# Mutating a minibinder against an HU family DNA-binding protein

The target is an HU family DNA-binding protein from a Chloroflexota bacterium.

Target sequence: MAQITKDDIASKLRDRAEISLAEARGEVTWLFDTISDALRSGNEIRVHGFGTFKTAQRAARVGRNPQTGEAVQVPARRVVRFTPSTILRQALASKSSRTSGAKKTAAKKSAKKTARR

Starting binder: GGSVLELIAALFRAASEGNPIIRMALLSISIHILMKAYKKDPENRKQYKKFLKKNLEILKSLIEDEEVQKQLSDRTKRRVKKTIKKAEKFLKEN

Folding the sequences together gives this model.
Amino acid sequence: MAQITKDDIASKLRDRAEISLAEARGEVTWLFDTISDALRSGNEIRVHGFGTFKTAQRAARVGRNPQTGEAVQVPARRVVRFTPSTILRQALASKSSRTSGAKKTAAKKSAKKTARR
Amino acid sequence: GGSVLELIAALFRAASEGNPIIRMALLSISIHILMKAYKKDPENRKQYKKFLKKNLEILKSLIEDEEVQKQLSDRTKRRVKKTIKKAEKFLKEN
Repeated sequence: MAQITKDDIASKLRDRAEISLAEARGEVTWLFDTISDALRSGNEIRVHGFGTFKTAQRAARVGRNPQTGEAVQVPARRVVRFTPSTILRQALASKSSRTSGAKKTAAKKSAKKTARR
Repeated sequence: GGSVLELIAALFRAASEGNPIIRMALLSISIHILMKAYKKDPENRKQYKKFLKKNLEILKSLIEDEEVQKQLSDRTKRRVKKTIKKAEKFLKEN
């Protein structure tokens, strides 16, 4: 249900960085404005440990209104695509598929040892 | 204290590769945080100063790259250069 906003991110930065909320808001806003400006200029933005933002050109096509099913002309346009890093993908897959299903309290132990290293 | 240092390390790792524009933004954020932490936490001053010098050195190298400069808005250039100036002055005074 929760929708995380820039203000929510700024509050966490405030706490971790031990700066004022106003300062944290300024830094968060500047970070996202910088990303936006770079994408508008045609740059790919790779953020280590998180993922890569890039633009792609979408050709004109005929689409459908998902509410009515009616055909809709979709003009050519630039879009933004995000590709998660391997680190992020692994974190999401590990927690959703295994933690909730496989080793629950299974946890009882042995497994918890992370059979991995 | 240690929370700030952990955040700085994470920001530095995030800025270790990738698009130079995002790297400069992250380094600039780290520099602002480090200067504040240095003043507030005498116990870790050596470590804050060490990170500050390291982040500043990389930020200066990035902003002086001609190809990077072509990609930046004037406002972003001014803000990064202002950050560098403040950090250099801070290091001379501390």

Nothing here has been measured: every structure and every effect on binding is a model's prediction.

1. The first candidate changes binder alanine 25 to phenylalanine and arginine 79 to methionine. Both original residues rest against the target's Trp30, and Arg79 also forms a salt bridge with its Glu27. Once these mutations are introduced, the predicted interaction weakens sharply. The model cannot place the binder with confidence, so there are no new contacts to inspect. A bulky ring may not fit at position 25, but the pair's effects cannot be separated.

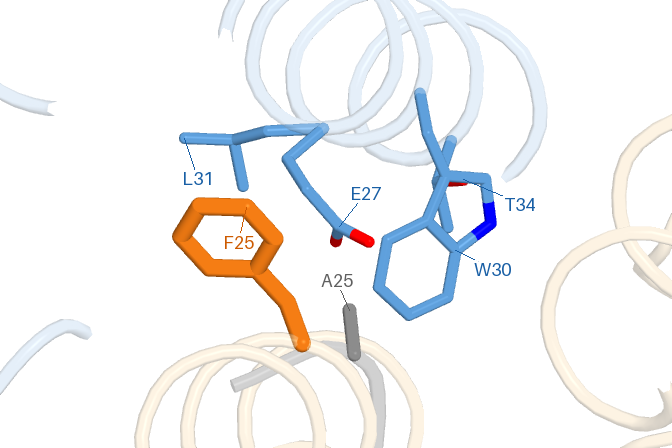
Alanine 25 to phenylalanine near Glu27, Trp30, Leu31 and Thr34, with the old side chain gray, the new one orange and target residues blue. The close-ups each come from a single predicted structure, whose polar contacts are dashed; the text follows the consensus of the predictions, so the two can differ.

2. Next, binder alanine 25 alone goes to glutamate, replacing the methyl group that meets the target's Trp30. This makes predicted binding much weaker, and again no reliable complex emerges. A longer, charged side chain probably suits this snug, largely nonpolar spot poorly. The starting binder remains the parent sequence.

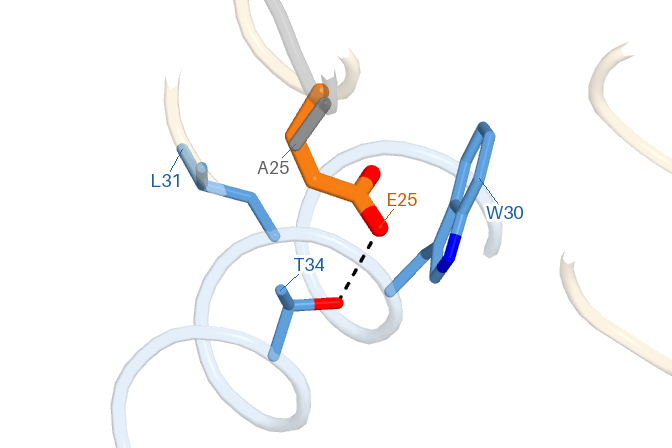
Alanine 25 to glutamate beside the target's Trp30, Leu31 and Thr34.

3. This candidate takes binder leucine 7 to tryptophan and alanine 14 to threonine. Leu7 lies against the target's Arg16 and Ala17, while Ala14 only grazes its His48. The change seems to hurt in the model. Trp7 extends to target Leu13, but Thr14 finds no stable partner, and binder Glu17 loses its salt bridge with target Arg46. The larger ring may shift the binder, though neither mutation is tested alone.

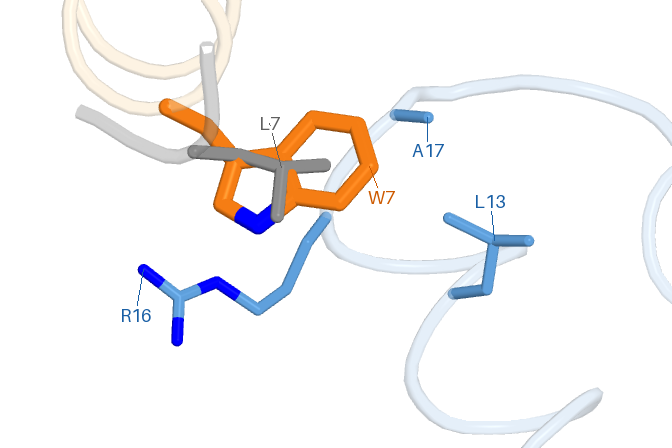
Leucine 7 to tryptophan with the target's Leu13, Arg16 and Ala17.

4. Binder glutamate 17, which pairs with the target's Arg46 and hydrogen bonds to its His48, is changed to tyrosine. For this variant, predicted affinity stays about level with the parent sequence. Tyr17 leans on both target residues, so ring contact may make up for the lost polar bonds. The mutation is not carried forward.

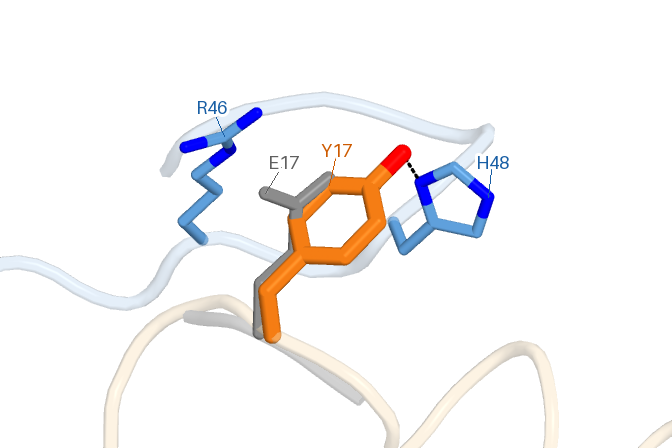
Glutamate 17 to tyrosine beside the target's Arg46 and His48.

5. Four binder mutations arrive together: glutamate 6 to aspartate, glutamate 17 to lysine, glycine 18 to tyrosine and alanine 25 to methionine. Glu6 and Gly18 just brush the target's Arg16 and Arg46, respectively; Glu17 engages Arg46 and His48, and Ala25 meets Trp30. The variant's computed affinity is lower. Tyr18 reaches target Val47 and His48, but the Arg46 salt bridge goes, and Met25 trades Trp30 for Leu31 and Thr34. Binder residues 19, 21 and 22 lose contacts with target Ile45, Ala38 and Ile35. Methionine may be wedging the surfaces apart, although any of the mutations could contribute.

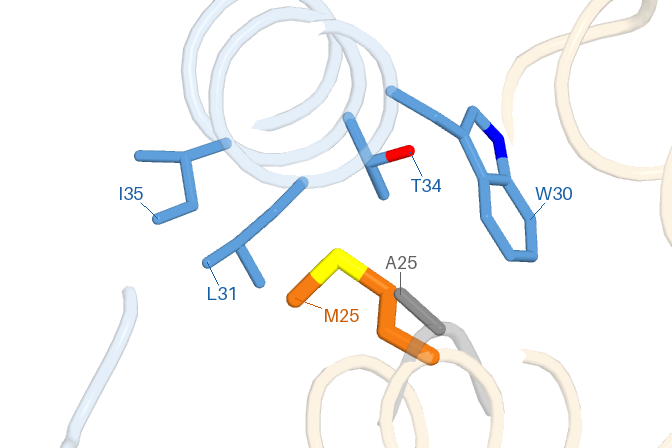
Alanine 25 to methionine among the target's Trp30, Leu31, Thr34 and Ile35.

6. Binder histidine 32, in only faint contact with the target's Glu27, becomes phenylalanine. On the prediction, this is likely an improvement. Phe32 settles against target Ile19, Glu23 and Glu27, and binder Ile29 picks up target Leu31. Glutamates have nonpolar stems behind their charged tips, and the ring probably covers these along with the isoleucine. This candidate becomes the parent sequence.

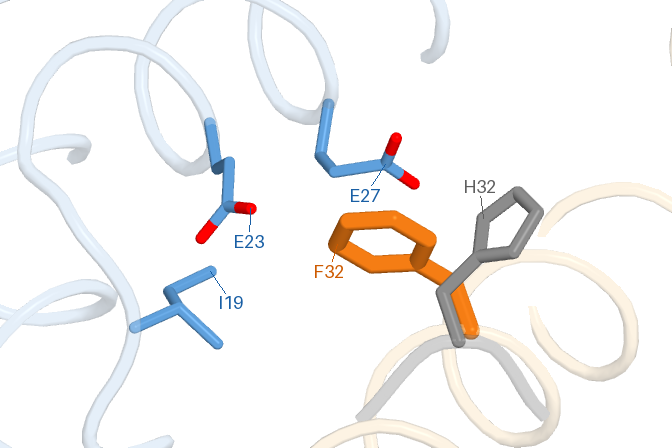
Histidine 32 to phenylalanine with the target's Ile19, Glu23 and Glu27.

7. The binder now takes leucine 7 to tryptophan, lysine 40 to tryptophan, serine 73 to tyrosine and arginine 75 to histidine. On the target, Leu7 touches Arg16 and Ala17, Lys40 bonds to the Glu18 backbone, Ser73 bonds to Asp37, and Arg75 pairs with Asp33 and Asp37. With these in place, the modelled interaction weakens greatly. Trp7 exchanges Ala17 for Leu13, Trp40 merely rests on Glu18, and His75 has only a hydrogen bond to Asp37. Tyr73 bonds to target Ser41, but binder Gly1, Ser3 and Val4 all lose contacts. The added bulk may dislodge the start of the first helix.

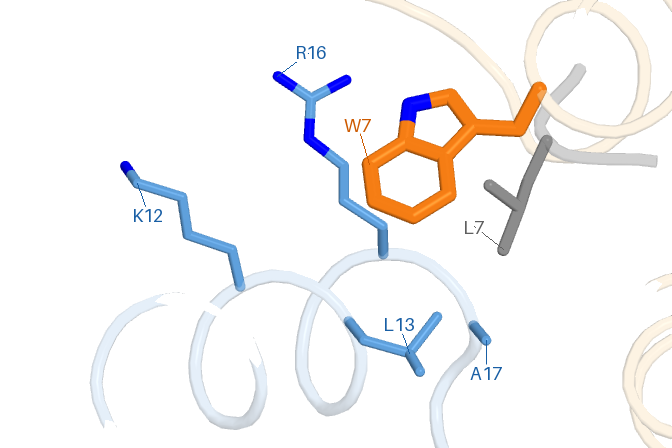
Leucine 7 to tryptophan near the target's Lys12, Leu13, Arg16 and Ala17.

8. Here binder alanine 10 goes to glutamate and asparagine 19 to glycine. Ala10 has no lasting partner, while Asn19, in a loop, bonds to the target's Glu44 backbone and touches Ile45. The pair makes predicted binding stronger. Glu10 forms a salt bridge with target Arg16, and Gly19 bonds backbone to backbone with target Arg46. Binder Glu17 gains a backbone bond to Arg46 too, and binder Ile21 reaches Ile45. Glycine plausibly lets the loop lie closer to the target's strand, though the credit cannot be divided. Both mutations are kept.

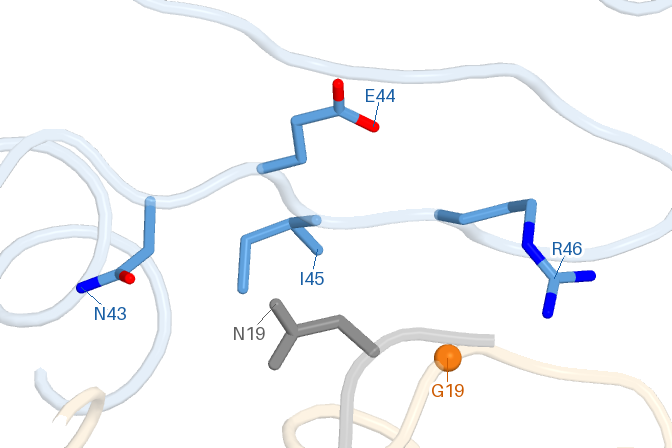
Asparagine 19 to glycine along the target's Asn43, Glu44, Ile45 and Arg46.

9. This candidate changes binder serine 3 to lysine and isoleucine 22 to glutamine. Ser3 bonds to the target's Arg16 backbone, and Ile22 nestles against its Ile35 and Val47. The change seems to hurt computed binding. Lys3 finds the backbone of target Asp15, but Gln22 loses Ile35, and the bond between binder Gly19 and target Arg46 disappears. A polar amide in a greasy patch is the likelier culprit, though it is not isolated.

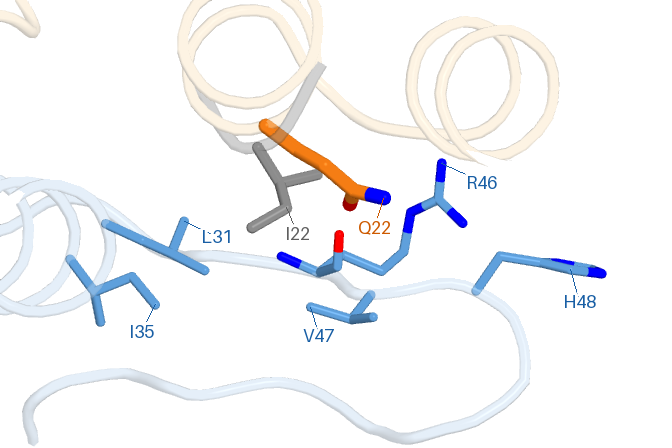
Isoleucine 22 to glutamine with the target's Leu31, Ile35, Arg46, Val47 and His48.

10. Binder serine 3 alone goes to arginine, altering the side chain that bonds to the target's Arg16 backbone. For this variant, predicted affinity stays roughly level. The hydrogen bond is gone and Arg3 sits near the like charge of Arg16, so this end of the helix appears forgiving. The parent sequence is unchanged.

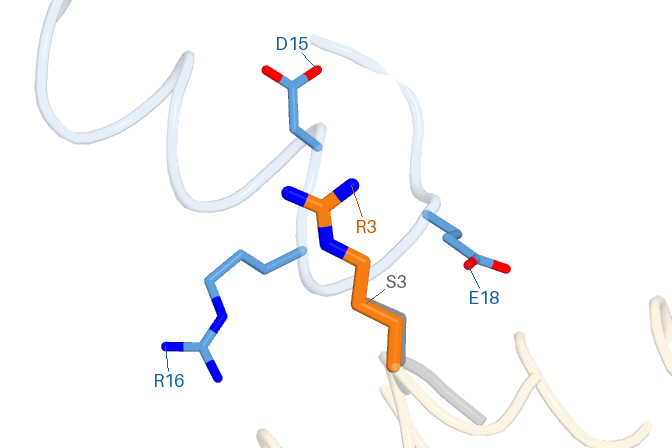
Serine 3 to arginine near the target's Asp15, Arg16 and Glu18.

11. Binder glycine 19, whose backbone bonds to that of the target's Arg46, becomes tryptophan. The variant's modelled affinity is far below that of the parent sequence. Trp19 spreads over target Glu44, Ile45 and Arg46, but the backbone bonds from binder positions 17 and 19 to Arg46 both vanish. The ring probably holds the loop away from the strand, and its extra contact does not compensate.

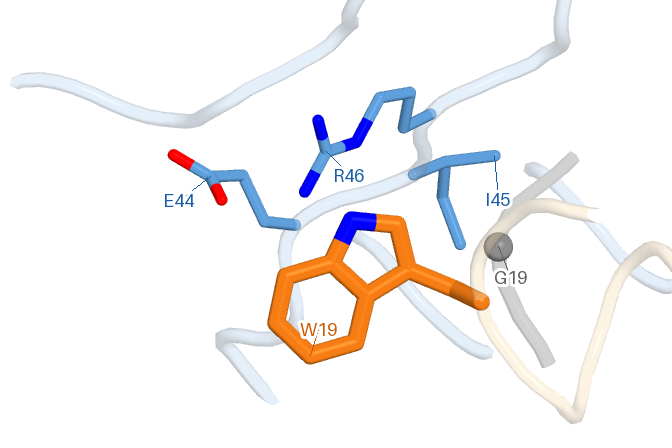
Glycine 19 to tryptophan beside the target's Glu44, Ile45 and Arg46.

12. The next candidate combines binder glycine 19 to alanine, isoleucine 22 to glutamine, alanine 25 to glycine and isoleucine 29 to leucine. Gly19 bonds to the target's Arg46, Ile22 touches Ile35 and Val47, Ala25 touches Trp30, and Ile29 spans Glu27, Trp30 and Leu31. This is likely a major setback for predicted binding. Ala19 moves to target Asn43, Gln22 shifts to Ile45 and the Arg46 backbone, Gly25 bonds to Trp30, and Leu29 retains only Glu27. The central nonpolar fit seems to rearrange, with no single mutation clearly responsible.

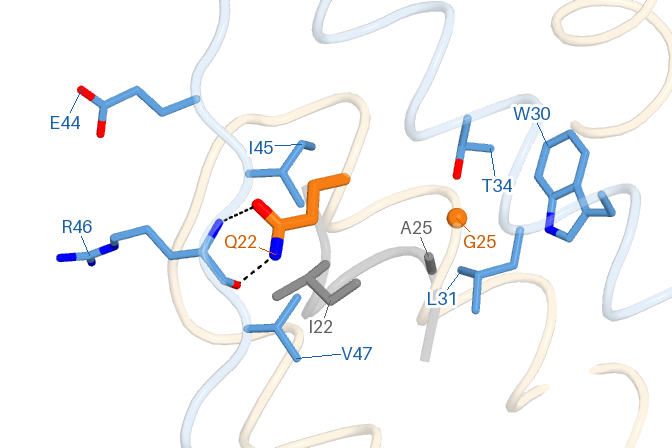
Isoleucine 22 to glutamine and alanine 25 to glycine, with the target's Trp30, Leu31, Thr34 and Glu44 through Val47.

13. Now binder alanine 14 goes to threonine, glycine 18 to serine, isoleucine 21 to valine and glutamine 71 to methionine. Ala14 has no consistent contact, Gly18 skims the target's Arg46 and His48, Ile21 sits on Ala38 and Ile45, and Gln71 meets Asn43. Once these are introduced, the predicted interaction strengthens. Ser18 hydrogen bonds to the His48 backbone, which Thr14's side of the helix only approaches through a faint contact with that residue, while Val21 and Met71 keep their predecessors' partners. The serine may further secure the loop, but the gain belongs to the set. All four enter the parent sequence.

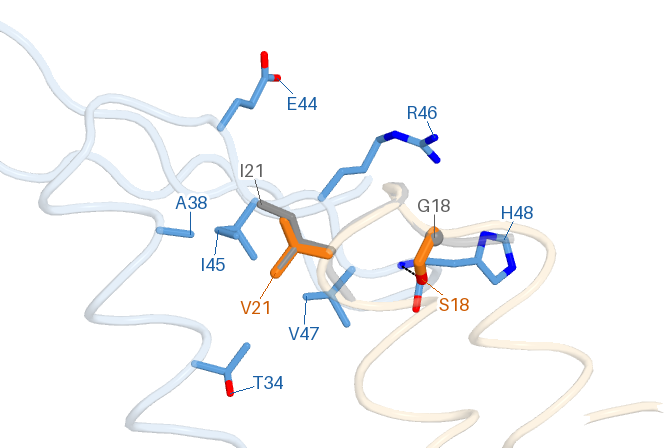
Isoleucine 21 to valine and glycine 18 to serine, with the target's Thr34, Ala38 and Glu44 through His48.

14. Binder arginine 75 is changed to lysine. The arginine touches the target's Asp33 and pairs with Asp37, but also lies near its positive Arg40. The mutation makes predicted binding essentially no different. Lys75 hardly reaches Asp33 and forms no salt bridge, so perhaps attraction and repulsion were nearly cancelling. Arginine stays.

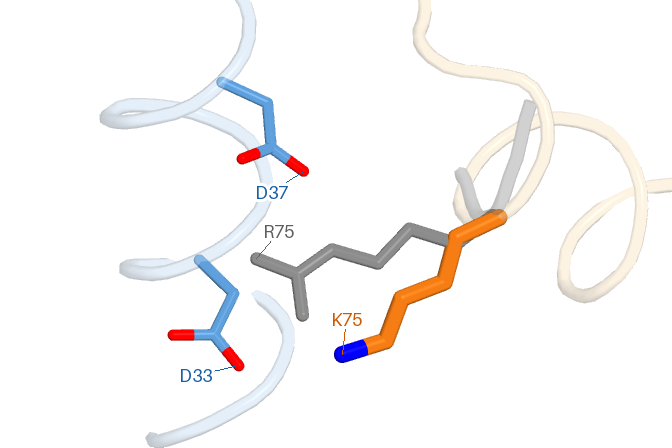
Arginine 75 to lysine near the target's Asp33 and Asp37.

15. This candidate takes binder glutamate 10 to histidine and arginine 79 to serine. The originals form salt bridges with the target's Arg16 and Glu27, respectively, and Arg79 also lies on Trp30. In the model, the change seems to do next to nothing. Both bridges go, while Ser79 touches and hydrogen bonds to Trp30. These charge pairs may add little, as is common where water competes for them. Neither mutation is kept.

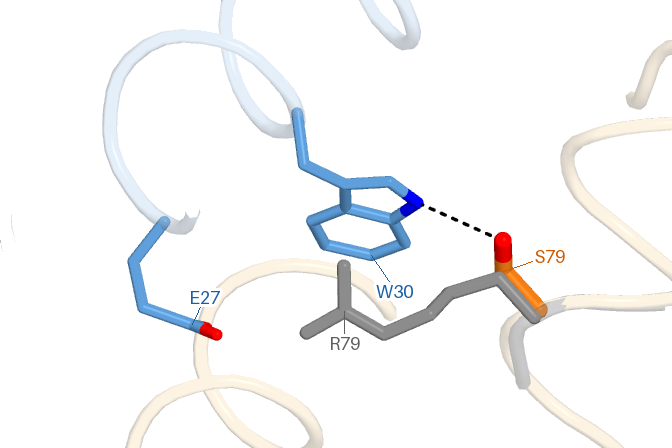
Arginine 79 to serine with the target's Glu27 and Trp30.

16. Binder glutamate 10 and arginine 75 each go to serine, threonine 76 to aspartate and arginine 79 to histidine. Glu10, Arg75 and Arg79 pair with the target's Arg16, Asp37 and Glu27, and Thr76 touches its Thr34. For this variant, computed affinity stays about level. The serines lose touch with the target, His79 remains on Trp30, and Asp76 bonds to Trp30 and Thr34 despite the like charge of Asp37 nearby. The new bonds may offset the losses, or the bridges may matter little. The parent sequence stands.

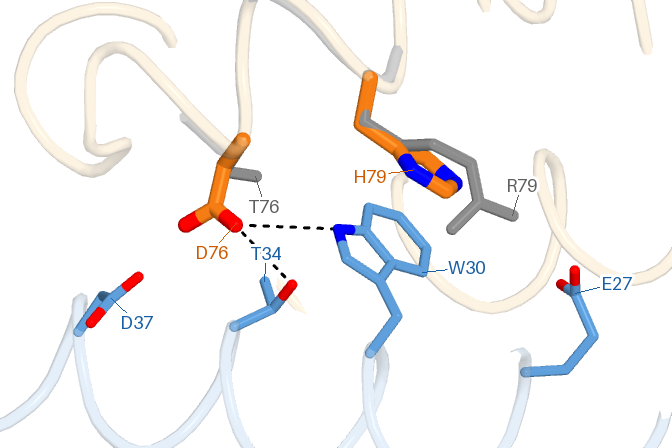
Threonine 76 to aspartate and arginine 79 to histidine, with the target's Glu27, Trp30, Thr34 and Asp37.

17. Binder phenylalanine 32, which covers the target's Ile19, Glu23 and Glu27, becomes tyrosine. The variant's predicted affinity roughly matches that of the parent sequence. Tyr32 gives up Ile19 but stays on both glutamates and hydrogen bonds to Glu23, apparently an even trade. Phenylalanine is retained.

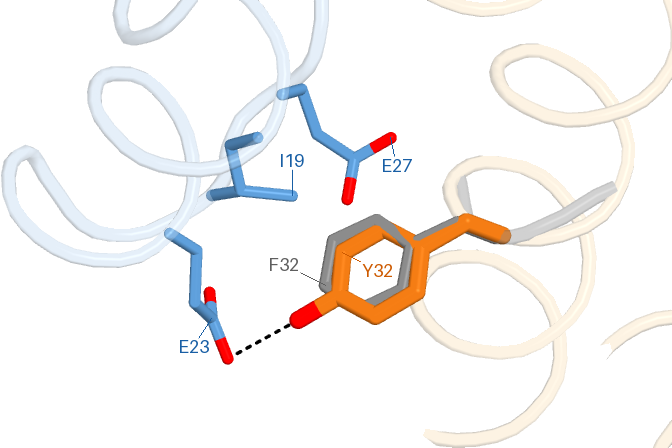
Phenylalanine 32 to tyrosine with the target's Ile19, Glu23 and Glu27.

18. Here binder serine 3 and glutamate 17 each go to lysine, arginine 75 to serine and arginine 79 to histidine. Ser3 now only grazes the target's Arg16 and Glu18, Glu17 bonds to Arg46 and His48, and the arginines pair with Asp37 and Glu27. The set is likely a wash for predicted binding and is not kept. Both salt bridges go, but Lys3 rests on Arg16, His79 stays on Trp30, and Lys17 preserves the backbone bond to Arg46. That bond may matter more than the charge at position 17.

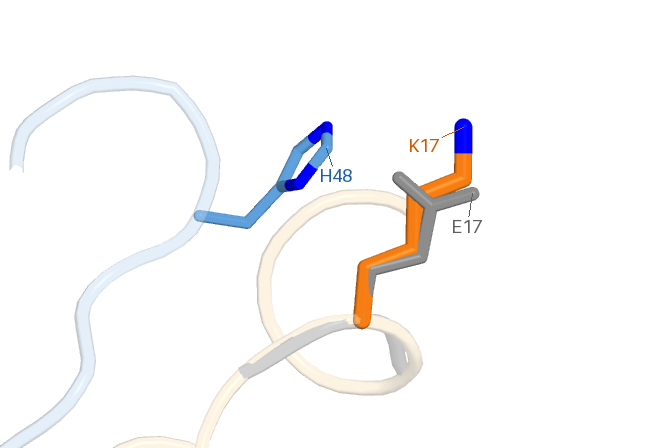
Glutamate 17 to lysine beside the target's His48.

19. Binder serine 73, hydrogen bonded to the target's Asp37, is changed to arginine. Once it is introduced, the modelled interaction persists much as before. Arg73 forms a salt bridge with Asp37 but approaches the target's Arg40, while binder Arg75 and Thr76 slip off Asp33 and Thr34. Gains and losses plausibly balance, and serine stays.

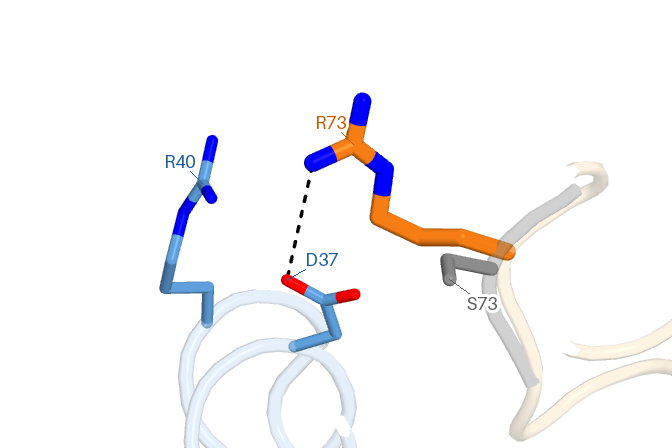
Serine 73 to arginine near the target's Asp37 and Arg40.

The best design overall is candidate 13, with a confidently modelled interface and much stronger predicted binding than the starting binder. It carries Glu10, Thr14, Ser18, Gly19, Val21, Phe32 and Met71.

Final binder: GGSVLELIAELFRTASESGPVIRMALLSISIFILMKAYKKDPENRKQYKKFLKKNLEILKSLIEDEEVQKMLSDRTKRRVKKTIKKAEKFLKEN

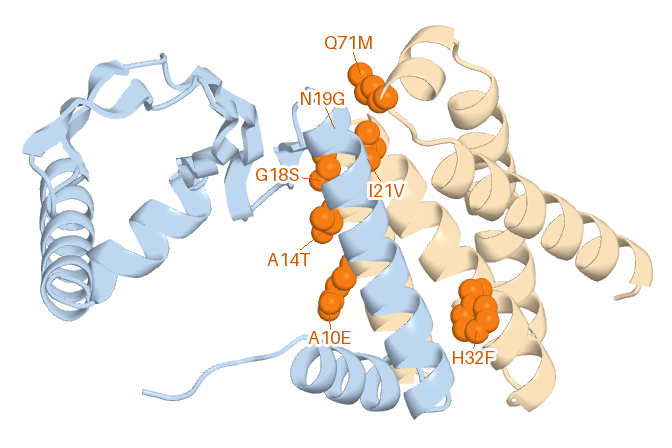
The final complex, with the target pale blue, the binder pale orange and side chains that differ from the start as orange spheres.

For this target, the predictions favor a close nonpolar fit along the binder's second helix. That means valine or isoleucine at 21 against target Ala38 and Ile45, isoleucine at 22 against Ile35 and Val47, and a small alanine at 25 with isoleucine at 29 against Trp30. Position 32 does best with phenylalanine or tyrosine over target Glu23 and Glu27.

They also favor a binder loop that hugs the target's strand, with glycine at 19 and backbone bonds to Arg46. Serine at 18, bonded to the His48 backbone, fits this arrangement. Salt bridges from binder positions 10, 75 and 79 look negotiable, and positions 3, 17 and 73 accept some variety.

The clearest things to avoid are glutamate at binder position 25 and tryptophan at 19. Other replacements at 25, glutamine at 22 and tryptophan at 7 appear only alongside further mutations, but always in candidates predicted to bind more weakly.